Mutating a nanobody against an SMI1/KNR4 family protein

The surface this nanobody covers on its target, an SMI1/KNR4 family protein from Metabacillus fastidiosus, consists of a helical stretch rich in aspartate and tyrosine, several neighboring loops and a patch of strand bearing a tryptophan. All structures and binding outcomes here are computed, and none comes from an experiment.

Target sequence: MDHWTDMIAVMMSVKQEMQKYDKEKLWGYYLPETAAAESKITEAENCLGFFLDPYYKEFLKHANGWKGFSQTIDLFGTEELCQSEDMKYANMILNAIENSVIEESSFSRDQLLPIAATKTDKDLFVLTKWNKSSPRIVIWFAGEEVERFDNFKQFFLAMIDYNKDDLDYLKDHD

Starting nanobody: DVQLVESGGGLVQPGGSLRLSCAASESISKIRKLAWYRQGPGEQRELVAVIFRIQGTHYADSVKGRFTISRDNAKNMVYLLMSNLRPEDTAVYYCNRDKDGPWGQGTQVTVSS

This is the structural model for those sequences.
């Protein structure tokens, strides 16, 4: 059962419709990156020093990141995950979050992997580092915790819904 | 259920400026879209400006270049800076996240000489 192919197709359709109605070009519209080879995922895990979350890894096998995933947020692929300028910036944002905010999340910074960020604001999405006993949640920070998602799949589905809200706006103000 | 309360309206001469404020009863950090609407006498309520959570603002053609929407998530505030006001900007201004309501009392802006 290939849920990722269907979910990616839904998001692509939403983004294509948004591009059609976004006459003022509020955002950029990009295709998802082509699927990551297994060797690229292994290289990223070796560089990071830990295994990627199974849902996120399965996504990467279908799409190796997605620029302009939601508004100006870029969703990272293997090229961003280790020692990229994008990851360096994302870690800067993570490190700038106040200690009290991180403590209230019930995680330490070293338990969190940036997986999506924007270069125009402090919004940051982190995935808890996977191991067999850890939660596999996604947390949205923007100076404070904004929202959390039960796993990477739920994060992806929520971002489809957020993009549909943007599309509804664009259609109403065509 | 977030409550949004508008303020900052008043009487102003043509060409003048006003800054409207919208105070939220709860955090607006998660709210993806916030907007100002206005309703003139006997008219339908219309969108004036919208601000998106991460990036993006959009304005009605009639106010482009004169009005600026902003949000301060830390203070739970949305603002509308109105410049070069015209008599046709006379309306009750409302802040809301959804065009279908619920609506607050709004704040009256009157532009007359």
């Amino acid at each position: 059962m290939d849920h990722w192919t269907d979910m990616i197709a839904v998001m692509m359709s939403v983004k294509q419709e948004m591009q059609k109605y976004d006459k003022e070009k509020l955002w950029g519209y990009y295709l998802p990156e082509t699927a990551a080879a297994e060797s690229k995922i292994t290289e990223a895990e070796n560089c990071l020093g830990f295994f990627l979350d199974p849902y996120y890894k399965e996504f990467l096998k279908h799409a190796n990141g997605w620029k302009g995933f939601s508004q100006t947020i870029d969703l990272f692929g293997t090229e961003e995950l280790c020692q990229s300028e994008d990851m360096k910036y994302a870690n800067m944002i993570l490190n700038a979050i106040e200690n009290s905010v991180i403590e209230e999340s019930s995680f330490s910074r070293d338990q969190l992997l940036p997986i999506a960020a924007t270069k125009t604001d402090k919004d940051l999405f982190v995935l808890t580092k996977w191991n067999k006993s850890s939660p596999r949640i996604v947390i949205w920070f923007a100076g404070e915790e904004v929202e959390r998602f039960d796993n990477f799949k739920q994060f992806f589905l929520a971002m489809i819904d957020y993009n549909k809200d943007d599309l509804d706006y664009l259609k109403d103000h065509d | 259920d977030v409550q949004l309360v508008e303020s900052g309206g008043g009487l102003v001469q043509p060409g003048g400026s006003l800054r409207l404020s919208c105070a939220a009863s709860e955090s607006i950090s998660k709210i993806r879209k916030l907007a100002w609407y206005r309703q003139g006498p006997g008219e339908q309520r219309e969108l004036v400006a919208v601000i998106f959570r991460i990036q993006g603002t959009h304005y009605a053609d009639s106010v482009k270049g004169r009005f600026t929407i902003s949000r301060d998530n830390a203070k739970n505030m949305v603002y509308l800076l109105m410049s070069n006001l015209r008599p046709e900007d006379t309306a009750v201004y409302y802040c809301n996240r959804d065009k279908d309501g619920p609506w607050g009392q709004g704040t009256q802006v009157t532009v007359s000489s």

Numbering runs sequentially along each chain, not by an antibody scheme. Mutations are always in the nanobody, and each step is compared with the baseline, the best design up to that point.

Step 1 changes arginine 32 to glycine in CDR1 and aspartate 98 to lysine in CDR3. Arg32 hydrogen-bonds to the target's Ser70, lies against Gln71 and Tyr162 and forms a salt bridge with Asp166, while Asp98 has no stable contact. The pair is predicted to improve binding and becomes the baseline. Gly32 has no steady partner and Lys98 only grazes the target's Asp172, but the nanobody shifts, bringing its Tyr37 to His173 and its Arg53 to Tyr162 and Asp165. Either extra room or a charge better suited to this acidic surface could be responsible.

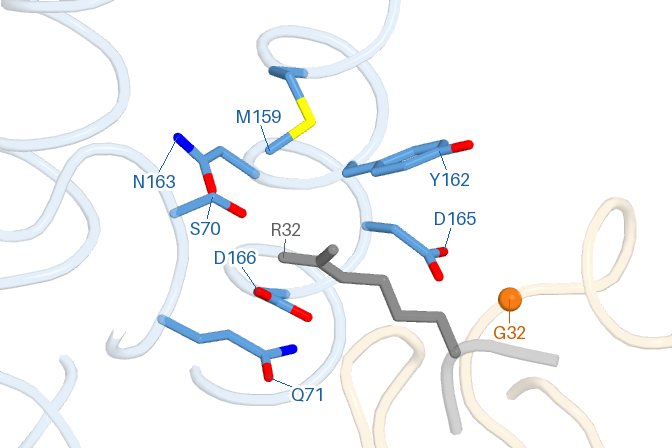
Arginine 32 to glycine near the target's Ser70, Gln71, Tyr162 and Asp166, with the old side chain gray, the new one orange and target residues blue. These views use one predicted model apiece and draw its polar contacts as dashes; the text follows the consensus of the predictions, so the two can differ.

Step 2 takes arginine 53 to proline in CDR2 and lysine 99 to proline in CDR3. Arg53 touches the target's Trp140 and Tyr162 and pairs with Asp165; Lys99 hydrogen-bonds to the backbone of Asp172. Computed binding goes down sharply, and the pair is dropped. No reliable pose emerges, so any explanation is tentative, but proline restricts the backbone and may distort either loop.

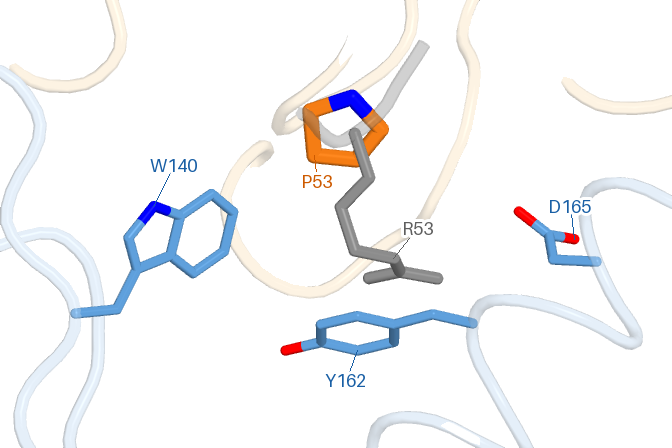
Arginine 53 to proline, overlaid on the earlier design's pose, beside the target's Trp140, Tyr162 and Asp165.

Step 3 changes glycine 56 to threonine, at a CDR2 position that only brushes the target's Gln71. This is expected to help, and it is kept. Thr56 both packs against and hydrogen-bonds to the target's Trp27, suggesting that a short side chain with a methyl and a hydroxyl fills unused space.

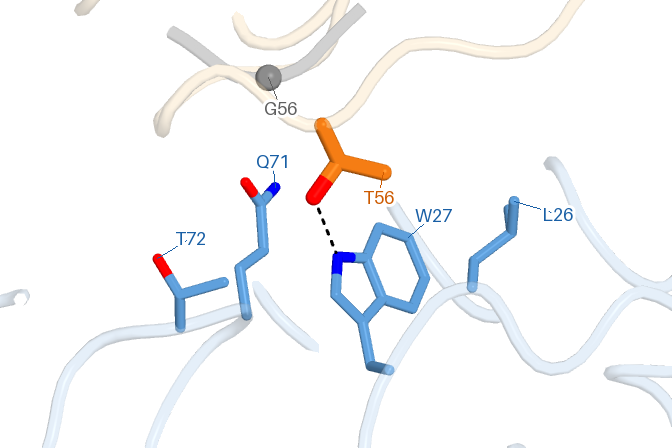
Glycine 56 to threonine, with the target's Trp27 and Gln71.

Step 4 tries arginine 53 to tyrosine, replacing a side chain that rests on the target's Trp140 and Tyr162. Computed binding is essentially unchanged, so arginine stays. Tyr53 hydrogen-bonds to the target's Ser70 and adds packing on Gln71, Ile73 and Met159, but neighboring Ile54 loses its backbone bond to Gln71 and its contact with Trp140. The gains and losses probably cancel.

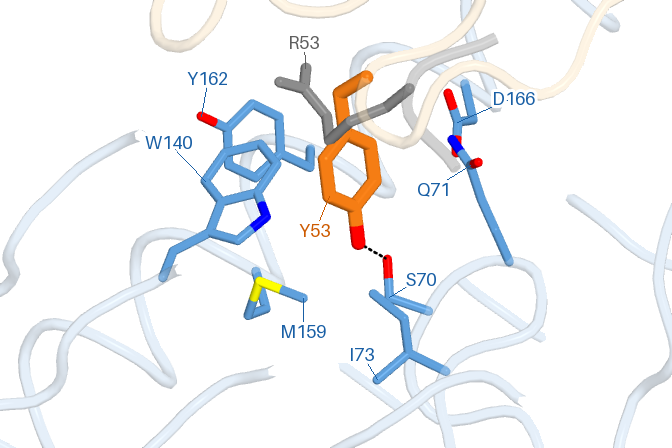
Arginine 53 to tyrosine among the target's Ser70, Gln71, Ile73, Trp140, Met159 and Tyr162.

Step 5 combines glutamine 55 to asparagine with threonine 56 to methionine, both in CDR2. Gln55 lies against the target's Asp121, and Thr56 is bonded to Trp27. The variant is predicted to bind much more weakly and is discarded. Asn55 gains a hydrogen bond to Asp121, while Met56 covers Leu26 and Trp27 but loses threonine's bond. That loss or the extra bulk may matter, though the mutations cannot be separated.

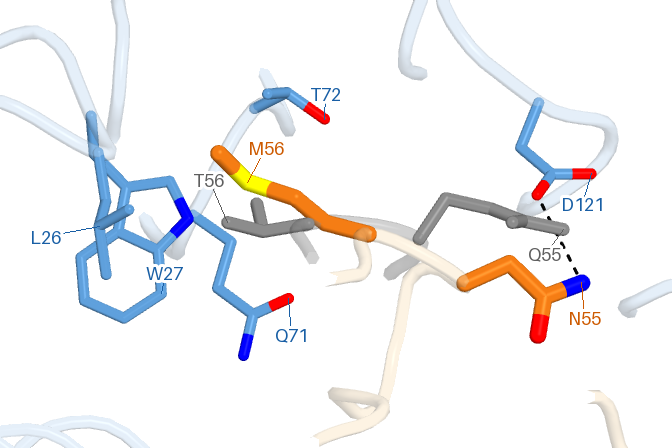
Glutamine 55 to asparagine and threonine 56 to methionine, near the target's Leu26, Trp27 and Asp121.

Step 6 makes isoleucine 54 to glutamine and glutamine 55 to valine. Ile54, in CDR2, nestles among the target's Gln71, Ile73, Thr118, Asp123 and Trp140, with Gln55 still on Asp121. Together they are expected to hurt badly, and neither is retained. Val55 keeps its contact, but Gln54 reaches only Gln71 and Ile73. A polar amide may be a poor filling for this partly hydrophobic pocket, although valine could share the blame.

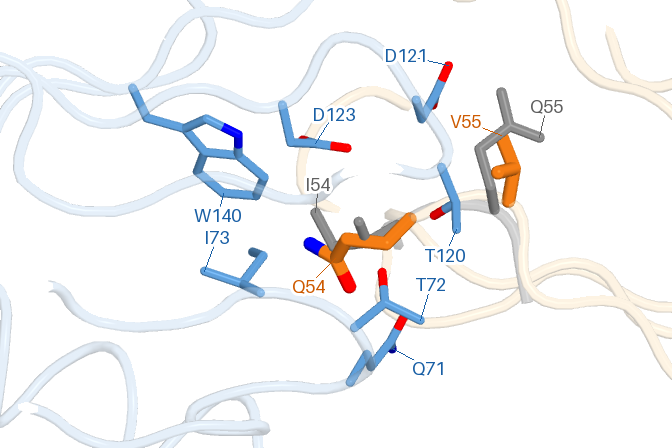
Isoleucine 54 to glutamine and glutamine 55 to valine, with the target's Gln71, Ile73, Asp121, Asp123 and Trp140.

Step 7 changes lysine 33 to valine in CDR1, where the lysine leans on the target's Tyr169. The mutation is predicted to stabilize the complex and joins the baseline. Val33 touches the same ring, so the contacts do not explain the gain. A compact nonpolar group may simply be easier to bury there than a flexible, charged one.

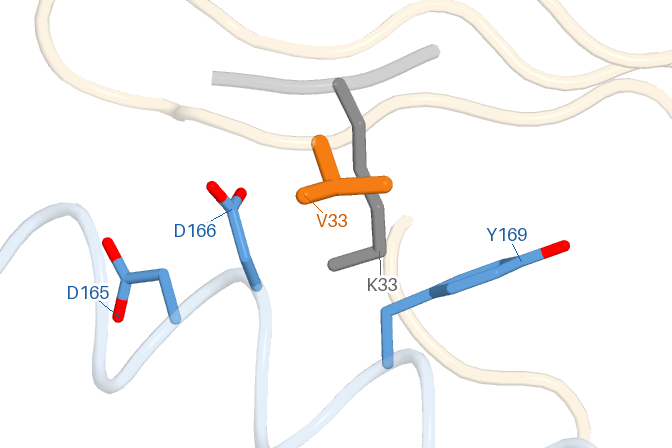
Lysine 33 to valine beside the target's Asp165, Asp166 and Tyr169.

Step 8 is threonine 56 to arginine. In the current baseline, Thr56 hydrogen-bonds to both Trp27 and Gln71 of the target. Computed binding falls steeply, and threonine remains. Arg56 still packs against Trp27 and finds the backbone of Leu26, but threonine's bonds are gone, as is the contact from the nanobody's Gln55 to Asp121. A long side chain seems unable to bridge the two target loops as threonine does.

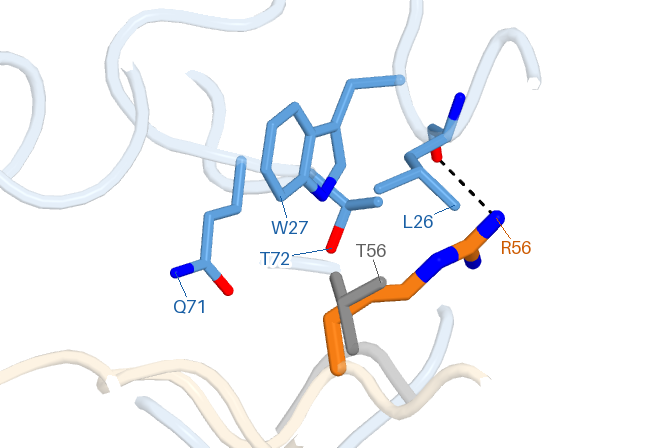
Threonine 56 to arginine, with the target's Leu26, Trp27 and Gln71.

Step 9 changes phenylalanine 52 to leucine, replacing a CDR2 ring that spans the target's Leu26, Trp27 and Tyr169. This is predicted to impair binding severely and is rejected. Leu52 no longer reaches Tyr169, and the pose moves, pulling the nanobody's Arg53 off Tyr162 and Asp165 and its Ile54 off Trp140. The broad, flat ring probably holds the loop in position.

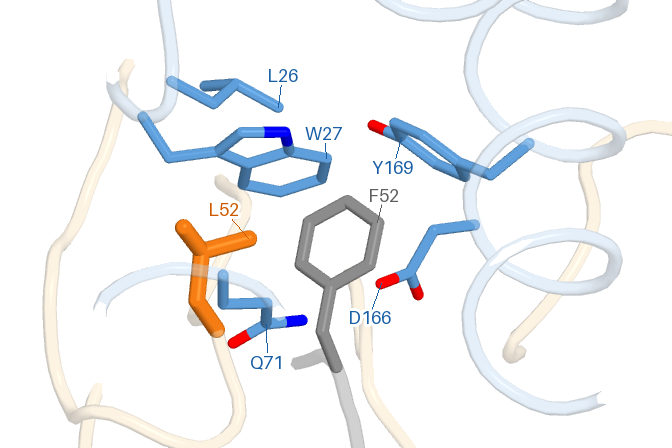
Phenylalanine 52 to leucine among the target's Leu26, Trp27 and Tyr169.

Step 10 pairs arginine 53 to histidine with threonine 56 to histidine. Arg53 contacts the target's Trp140, Tyr162 and Asp165, and Thr56 links Trp27 with Gln71. The result is predicted to bind far more weakly, leaving the baseline as it is. His53 trades Trp140 and the salt bridge for bonds to Ser70 and Gln71, while His56 keeps Trp27 but loses Gln71. Since position 53 tolerates tyrosine, position 56 is the likelier culprit, though that is unproven.

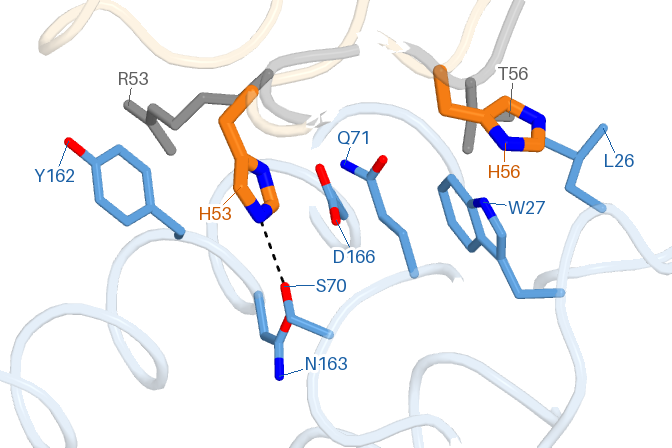
Arginine 53 to histidine and threonine 56 to histidine, near the target's Trp27, Ser70, Gln71 and Tyr162.

Step 11 tries valine 50 to isoleucine, at a CDR2 site against the target's Tyr169. It is expected to hurt, so valine stays. Ile50 keeps that contact, and the nanobody's Val33 and Phe52 touch more of the helix, but Arg53 loses Trp140 and Ile54 loses Ile73. The added carbon may nudge CDR2 out of its pocket.

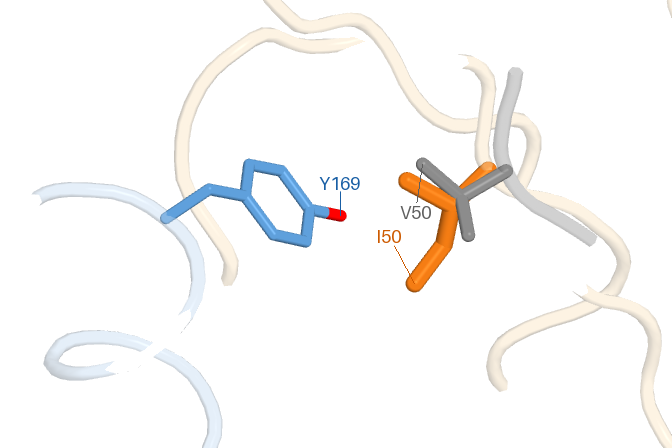
Valine 50 to isoleucine against the target's Tyr169.

Step 12 introduces valine 33 to proline and phenylalanine 52 to methionine. Both old residues touch the target's Tyr169, and Phe52 also covers Leu26 and Trp27. The pair is predicted to destabilize the complex greatly and is set aside. Pro33 adds a contact with Asp165, Met52 exchanges Leu26 for Gln71, and Thr56 loses its backbone bond to Gln71. The missing ring is a plausible cause, but so is proline's rigidity.

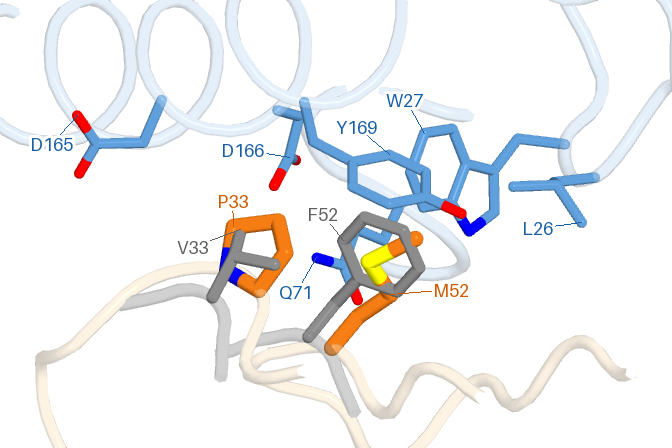
Valine 33 to proline and phenylalanine 52 to methionine, with the target's Leu26, Trp27, Gln71, Asp165 and Tyr169.

Step 13 makes isoleucine 54 to valine and lysine 99 to tyrosine. Ile54 reaches the target's Trp140 in its pocket, while Lys99 bonds to the Asp172 backbone and lies against His173. Computed binding goes down, and neither mutation is carried forward. Val54 falls short of Trp140, Tyr99 only skims the helix, and Thr56 again loses its backbone bond to Gln71. An underfilled pocket or the lost lysine contacts could account for it.

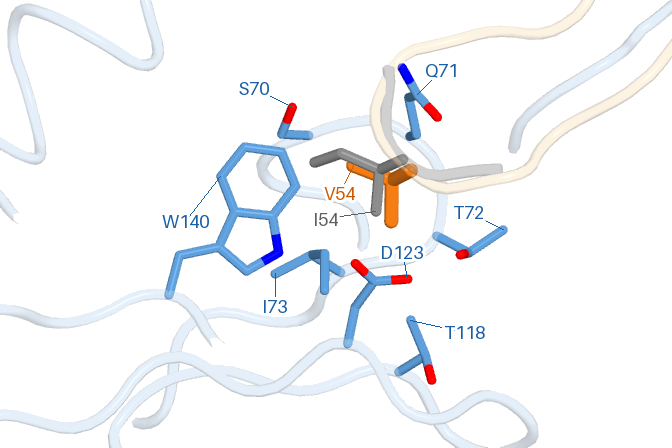
Isoleucine 54 to valine among the target's Gln71, Ile73, Asp123 and Trp140.

Step 14 changes lysine 99 to asparagine alone, at the same site by the target's Asp172 and His173. Predicted binding hardly moves, and lysine is retained. Asn99 makes only glancing contact, so lysine's bond and charge appear dispensable. That points toward Val54 in the previous step, although tyrosine could carry its own cost.

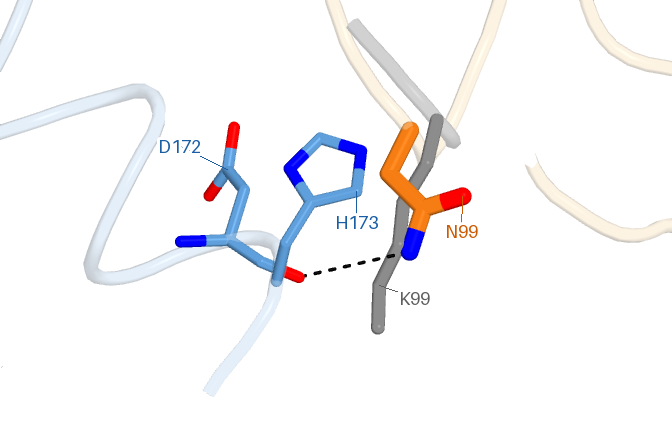
Lysine 99 to asparagine beside the target's Asp172 and His173.

Step 15 combines serine 29 to methionine in CDR1 with phenylalanine 52 to threonine. Ser29 is at the fringe of the target's Trp140, Val146 and Glu147, and Phe52 sits on Leu26, Trp27 and Tyr169. This is expected to hurt a great deal and is dropped. The placement is too uncertain to read contacts from, but the result fits a need for the ring at 52 without clearing Met29.

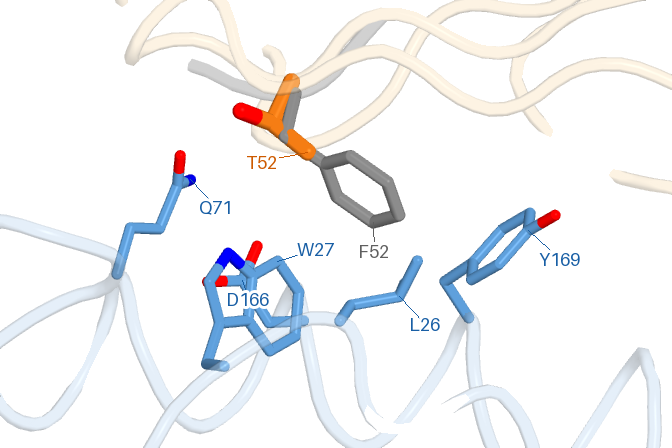
Phenylalanine 52 to threonine, overlaid on the earlier design's pose, with the target's Leu26, Trp27 and Tyr169.

Step 16 changes lysine 30 to arginine in CDR1 and arginine 53 to serine. Lys30 scarcely reaches the target's Glu147, while Arg53 touches Trp140 and Tyr162 and pairs with Asp165. The variant is predicted to bind more tightly and becomes the baseline. Arg30 lies on the target's Trp140 and Val146, Ser53 hydrogen-bonds to Gln71 and Asp166, and the nanobody's Phe52 gains Asp166 and Leu170. Serine may let CDR2 settle closer while Arg30 takes over covering the tryptophan, but neither is tested alone.

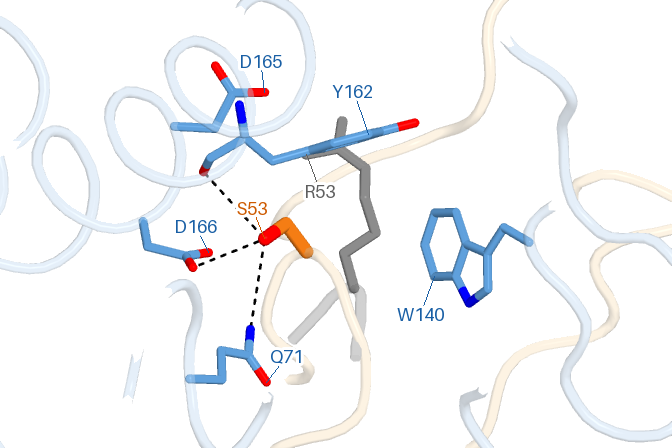
Arginine 53 to serine, with the target's Gln71, Tyr162, Asp165 and Asp166.

Step 17 takes arginine 30 to asparagine and, in CDR3, arginine 97 to methionine. Arg30 rests on the target's Trp140 and Val146, and Arg97 just brushes Asp172. The pair is predicted to impair binding heavily and is discarded. Neither new residue holds a stable contact. Asparagine is probably too short to reach the strand patch, and removing positive charge near an acidic surface may add to the loss.

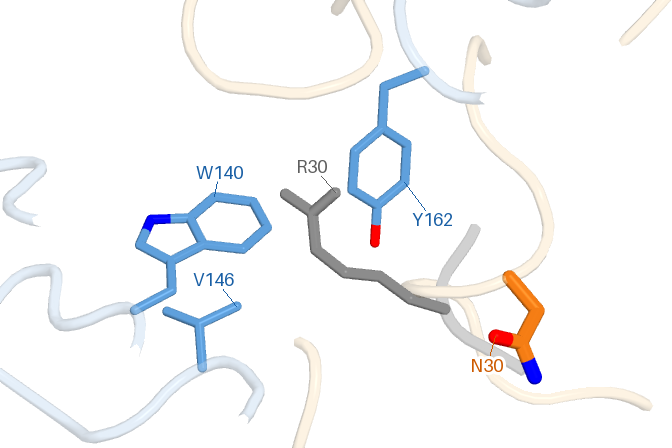
Arginine 30 to asparagine near the target's Trp140 and Val146.

The best design overall comes from step 16 and carries Arg30, Gly32, Val33, Ser53, Thr56 and Lys98. It is predicted to bind far more tightly than the starting nanobody, and its modelled interface is a confident one.

Final nanobody: DVQLVESGGGLVQPGGSLRLSCAASESISRIGVLAWYRQGPGEQRELVAVIFSIQTTHYADSVKGRFTISRDNAKNMVYLLMSNLRPEDTAVYYCNRKKDGPWGQGTQVTVSS

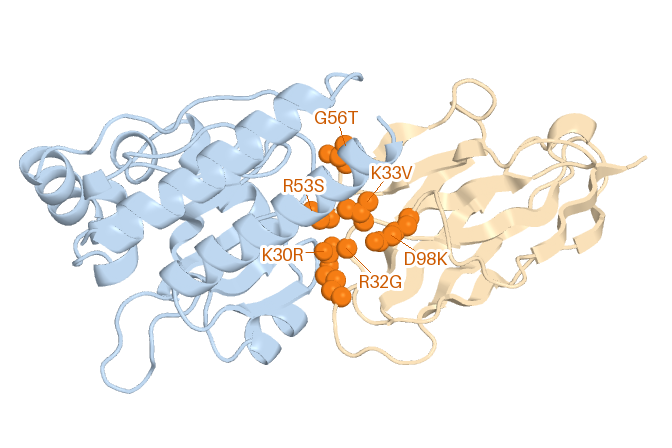
The final complex, with the target pale blue, the nanobody pale orange and side chains that differ from the start as orange spheres.

For this target, the predictions favor an interface built around CDR2. The clearest preferences, each backed by a single mutation, are phenylalanine at 52 across the target's Leu26, Trp27 and Tyr169, threonine at 56 between Trp27 and Gln71, and compact valines at 33 and 50 against Tyr169. Paired mutations suggest, less firmly, isoleucine at 54 in the pocket by the target's Ile73 and Trp140, arginine at 30 over Trp140 and Val146, serine at 53 bonding to Gln71 and Asp166, and glycine at 32 together with lysine at 98. Position 53 also tolerates tyrosine in place of arginine, and position 99 accepts asparagine.

The predictions argue against losing the ring at 52, adding bulk at 50 or 56, and putting a shorter or polar residue at 54. Prolines in these loops also fare poorly, though they are only tried in pairs. Despite the acidic surface, the best design has no salt bridge to the target, so close packing and hydrogen bonds from short side chains look like the better things to aim for.